Mutating a minibinder against a bacterial coil-containing protein

The target is a bacterial coil-containing protein with this sequence: MPHTLKEQEISMLRAEIEMLINERQGLLKTTGAAAVFIANLDSDALPEGTYEAAEMLSNCLNDLPEETLRDALEKVKAELAAGE

Its binding site is mostly helical, with nonpolar side chains interspersed among polar and charged ones.

The starting binder has 69 residues and two helices: SKAVIIKPGVRSDIILIQLILESPDIEKLKKLLRRVVRLLKRIVKKLDDEELNRRAKEVISMAEEVLAN

All structures and binding changes here are a computer model's predictions, and none has been measured. Each mutant is made from, and compared with, the best design so far, called the incumbent.

1. Q: Would Val59His hurt how this binder sticks to the target? A: Yes, it is predicted to hurt badly. Val59, in the binder's second helix, rests against target Ala33 and Ala34. With histidine, the binder cannot be placed reliably. A larger, polar ring probably fits poorly against this alanine patch.

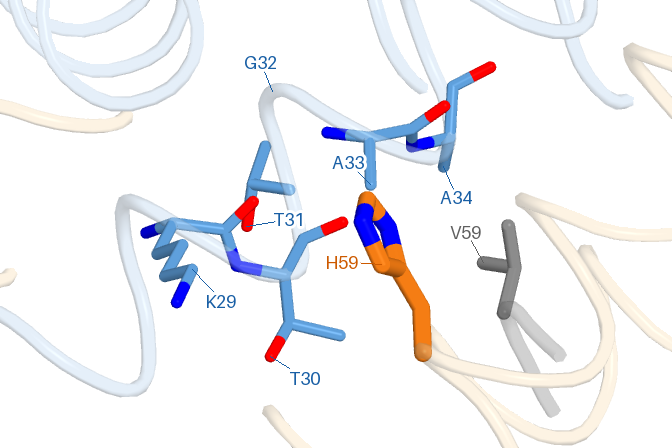
Val59His overlaid on the incumbent's pose near target Ala33 and Ala34, with the old side chain gray, the new one orange and target residues blue. In every panel, a dashed line is a polar contact in that particular model; the description keeps to bonds found in a majority of the models.

2. Q: Is Leu32Ser worth synthesizing for tighter binding? A: No, predicted binding is far worse. Leu32, in the first helix, nestles against target Cys60, Leu61 and Leu64, and the mutant's docking is uncertain. Small, polar serine presumably cannot cover this greasy cluster.

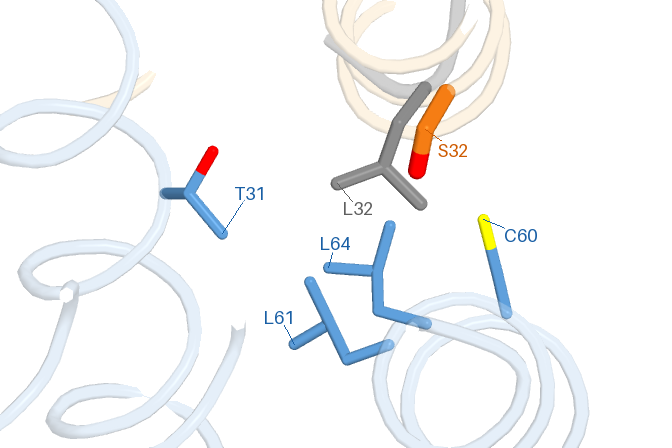
Leu32Ser with target Thr31, Cys60, Leu61 and Leu64.

3. Q: Does Ser12Val bring stronger binding than the incumbent's? A: No, predicted binding is about equal. Ser12, in the first helix, only grazes target Ile10, and valine finds no lasting partner, so the position appears peripheral.

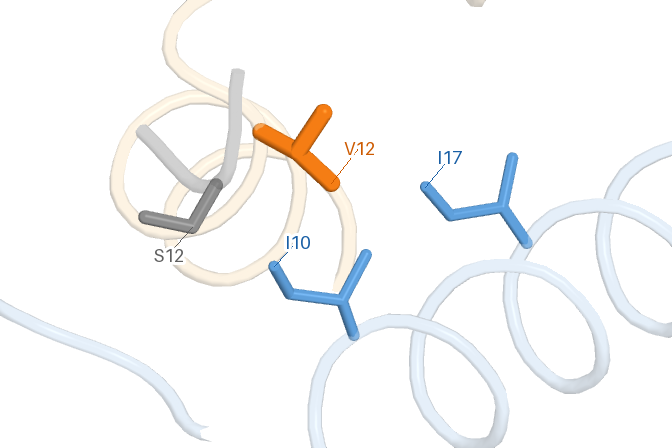
Ser12Val with target Ile10 and Ile17.

4. Q: Would Ile26Trp with Arg35Phe hurt binding? A: Yes, a large loss is predicted. In the first helix, Ile26 fits among target Leu20, Arg24 and Leu27, while Arg35 meets target Cys60. The mutant has no dependable bound arrangement. Bulky rings may crowd the interface, but neither mutation can be blamed alone.

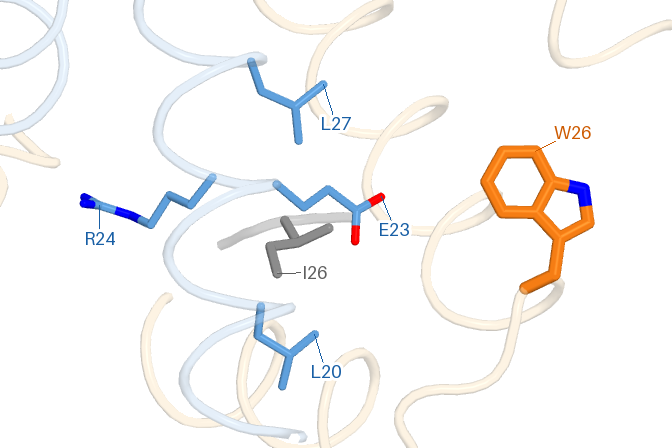
Ile26Trp overlaid on the incumbent's pose, with target Leu20, Glu23, Arg24 and Leu27.

5. Q: Is Asp25Glu worth making for tighter binding? A: Yes, predicted binding is far better, and this becomes the incumbent. Asp25, in the first helix, forms a salt bridge with target Arg24. Glutamate keeps the bridge and also lies against that arginine, probably thanks to its extra methylene. Binder Gln18 gains contact with target Ile17 as well.

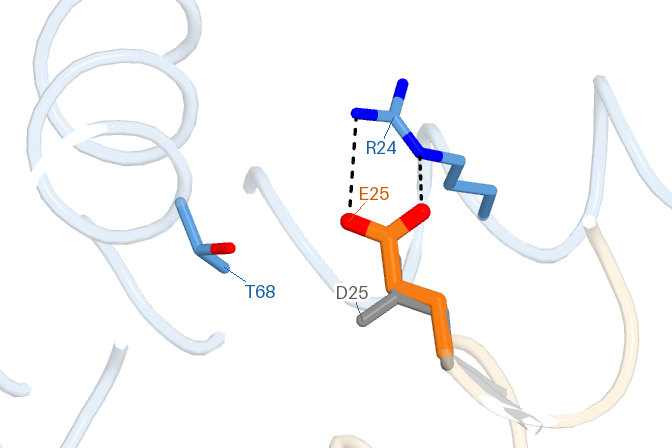
Asp25Glu with target Arg24 and Thr68.

6. Q: Does Leu39Asn strengthen binding? A: No, modelled binding weakens. Leu39, in the first helix, sits against target Met56 and Leu57, whereas asparagine only brushes these and Ala53. Binder Lys46 also loses a hydrogen bond to the backbone of target Gly49. Asparagine seems too compact to maintain the packing.

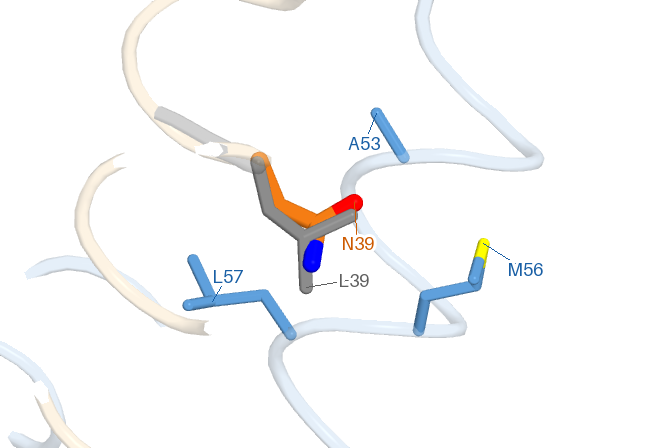
Leu39Asn with target Ala53, Met56 and Leu57.

7. Q: Would Met62Asn hurt binding? A: Yes, it is predicted to hurt greatly. Met62, in the second helix, spans target Lys29, Thr30 and Ala33, while asparagine scarcely reaches Thr30. Binder Gln18 and Leu19 also lose contact with target Ile17 and Glu16, respectively. A long nonpolar chain apparently suits this spot.

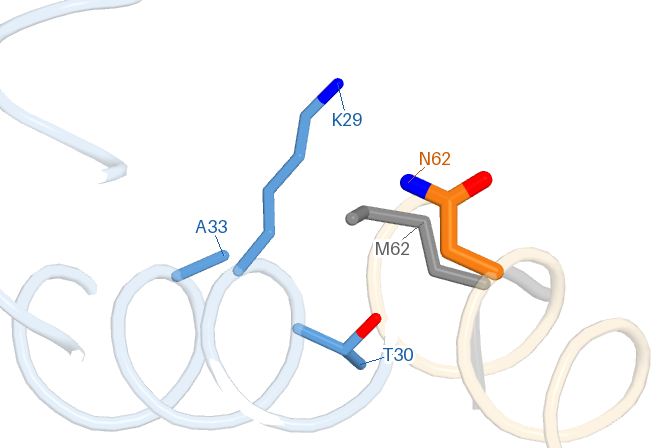
Met62Asn with target Lys29, Thr30 and Ala33.

8. Q: Is Arg35Leu with Ile43Met worth synthesizing? A: Yes, it is expected to bind better, and both first-helix mutations carry forward. Leu35 keeps arginine's contact with target Cys60. Met43 retains target Ala53 and Ala54 and adds Phe37 and Thr50. Binder Glu25 gains a hydrogen bond to target Thr68, while binder Lys46 loses its bond to target Gly49. Methionine's reach or leucine's nonpolar surface could help, but their effects are not separated.

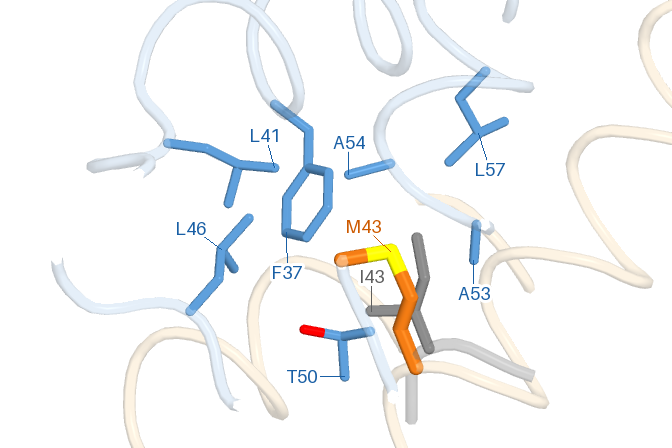
Ile43Met with target residues including Phe37, Thr50, Ala53 and Ala54.

9. Q: Does Ile15Leu bring stronger binding? A: No, computed binding roughly matches that of the incumbent, which stays. Ile15, in the first helix, has no consistent partner, whereas leucine meets target Arg14 and Ile17. The contacts do not explain why this brings no gain.

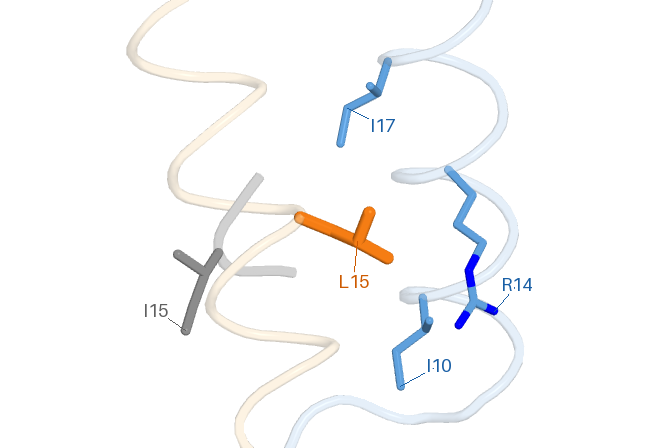
Ile15Leu with target Ile10, Arg14 and Ile17.

10. Q: Would Glu25Asp hurt binding? A: Yes, it is predicted to hurt. Aspartate preserves the salt bridge with target Arg24 but gives up the packing against it and the hydrogen bond to target Thr68. Since the charge is unchanged, this reversal suggests that length matters.

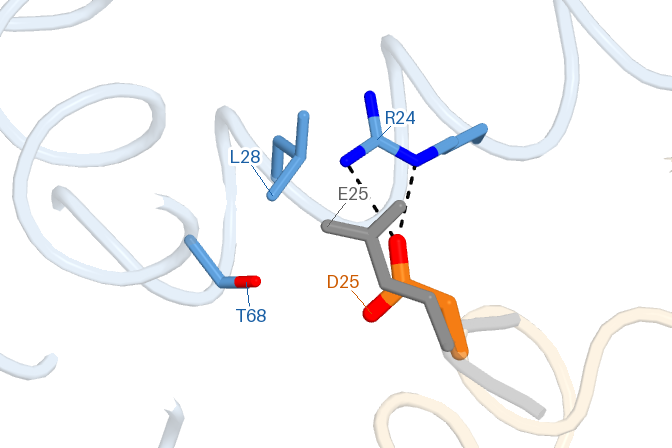
Glu25Asp with target Arg24, Leu28 and Thr68.

11. Q: Is Glu22Leu worth making for tighter binding? A: Yes, predicted binding improves, making this the incumbent. Glu22, in the first helix, makes no persistent contact, while leucine settles against target Leu20. Burying two nonpolar side chains together plausibly extends the hydrophobic interface.

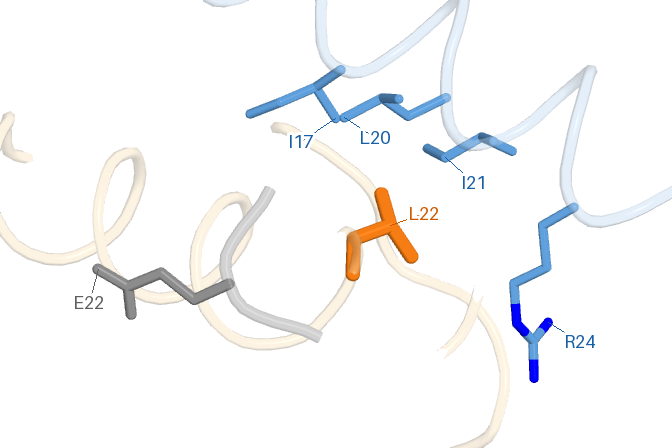
Glu22Leu, with the old binder overlaid on the new pose, near target Ile17, Leu20, Ile21 and Arg24.

12. Q: Does Leu22Phe with Val59Leu strengthen binding? A: No, modelled binding weakens. Phe22 trades target Leu20 for Ile21 and Arg24, and Leu59 adds target Phe37 to Ala33 and Ala34. Binder Glu25 and Lys28 gain packing on target Thr68 and Leu64, respectively. However, binder Met62 loses target Lys29 and Ala33, and Glu25 nears the like-charged target Asp71. The larger side chains may shift the binder unfavorably, though either could be responsible.

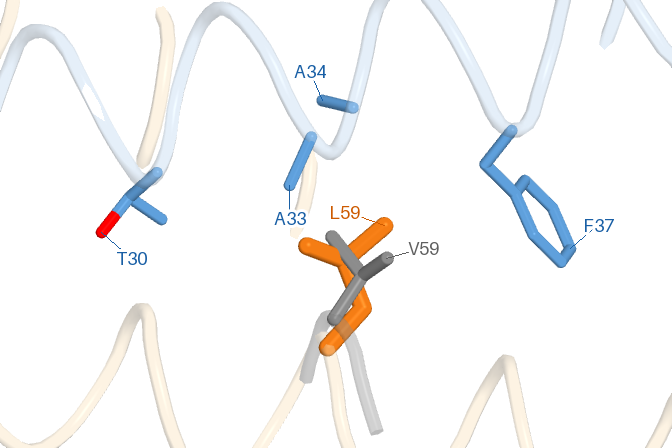
Val59Leu with target Thr30, Ala33, Ala34 and Phe37.

13. Q: Would Leu39Gln with Leu52Asp hurt binding? A: No, little effect is predicted, and the incumbent stays. Gln39 keeps leucine's contacts with target Ala53, Met56 and Leu57. In the second helix, Asp52 retains target Leu41 but loses Phe37. A new salt bridge between binder Arg42 and target Glu52 may offset that loss.

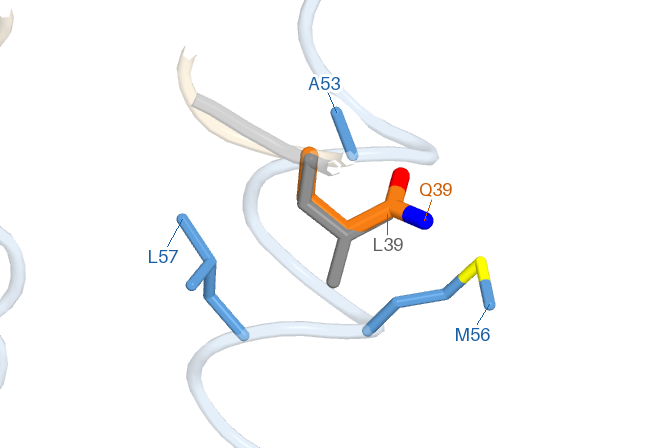
Leu39Gln with target Ala53, Met56 and Leu57.

14. Q: Is Ile5Glu with Ile6Asp worth synthesizing? A: Probably not, as predicted binding looks unchanged. In the binder's opening loop, Ile5 skims target Ile21, and Ile6 leans on target Arg14 and Ile17. Neither acidic replacement stays in contact. Binder Arg11 gains a salt bridge with target Glu7 but approaches the like-charged target Arg14. The loop's packing seems dispensable.

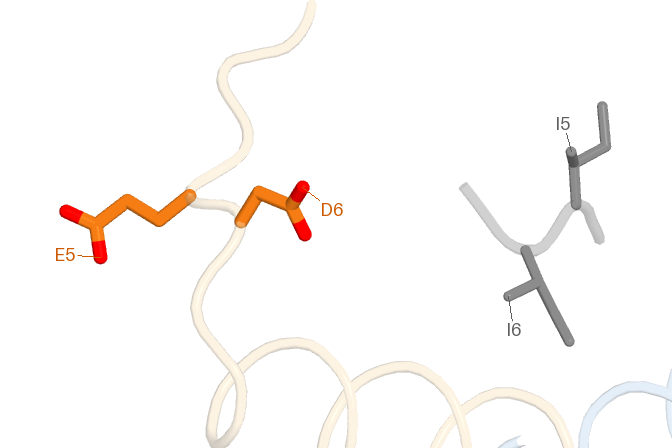
Ile5Glu and Ile6Asp, with the old binder overlaid on the new pose and no target residue near enough to draw.

15. Q: Does Leu39Gln alone bring stronger binding? A: No, it is predicted to bind much like the incumbent. Glutamine again holds target Ala53, Met56 and Leu57, and binder Arg42 pairs with target Glu52. Binder Ser12 and Val36 pick up target Ile10 and Ala34, respectively. Glutamine is one methylene longer than asparagine, which hurt in an earlier incumbent, so reach may matter more here than polarity.

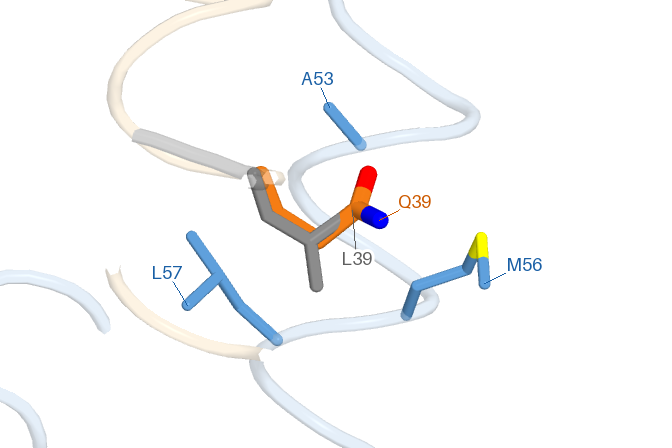
Leu39Gln beside target Ala53, Met56 and Leu57.

16. Q: Would Ile6Leu with Leu39Gln hurt binding? A: No, no real effect is expected, and neither mutation is kept. Leu6 loses isoleucine's contacts with target Arg14 and Ile17, while Gln39 preserves the packing at its position. Binder Val36 and Arg42 again gain target Ala34 and Glu52. Both substitutions appear tolerated.

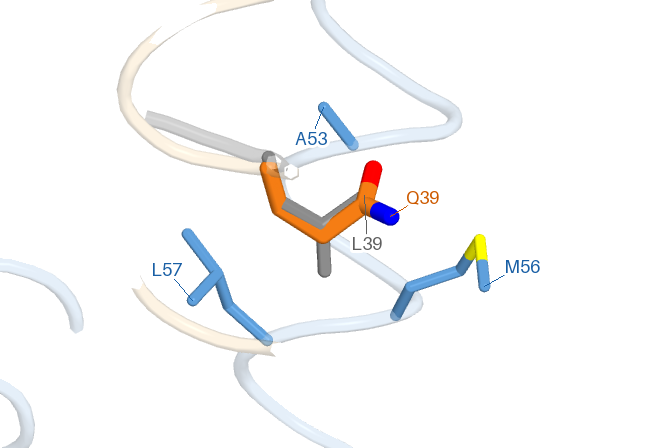
Leu39Gln near target Ala53, Met56 and Leu57.

The best design is mutant 11, which carries Glu22Leu, Asp25Glu, Arg35Leu and Ile43Met. It is predicted to bind far better than the start, and its interface is modelled with confidence. Its sequence is: SKAVIIKPGVRSDIILIQLILLSPEIEKLKKLLRLVVRLLKRMVKKLDDEELNRRAKEVISMAEEVLAN

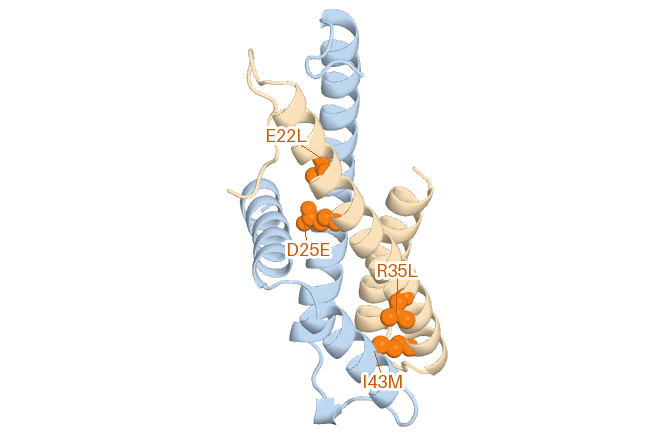
The final complex, with the target pale blue, the binder pale orange and side chains that differ from the start as orange spheres.

The predictions favor a long nonpolar face on the binder's first helix. Leu22 and Ile26 cover target Leu20, and Leu32 covers the cluster of target Cys60, Leu61 and Leu64. Binder Leu29, Leu33, Val36 and Leu40 fill out this face, though they are untested. Leu35 and Met43 are favored as a pair, and position 39 needs enough reach to pack, which leucine or glutamine supplies. Beside target Arg24, binder position 25 does better with glutamate than with aspartate. On the second helix, compact Val59 and long Met62 suit the patch around target Ala33.

The predictions disfavor short polar residues at binder positions 32, 39 and 62, histidine at 59, and the bulkier pairs tried at 26 and 35 or at 22 and 59. The mutations tried at 5, 6, 12 and 15 make little predicted difference.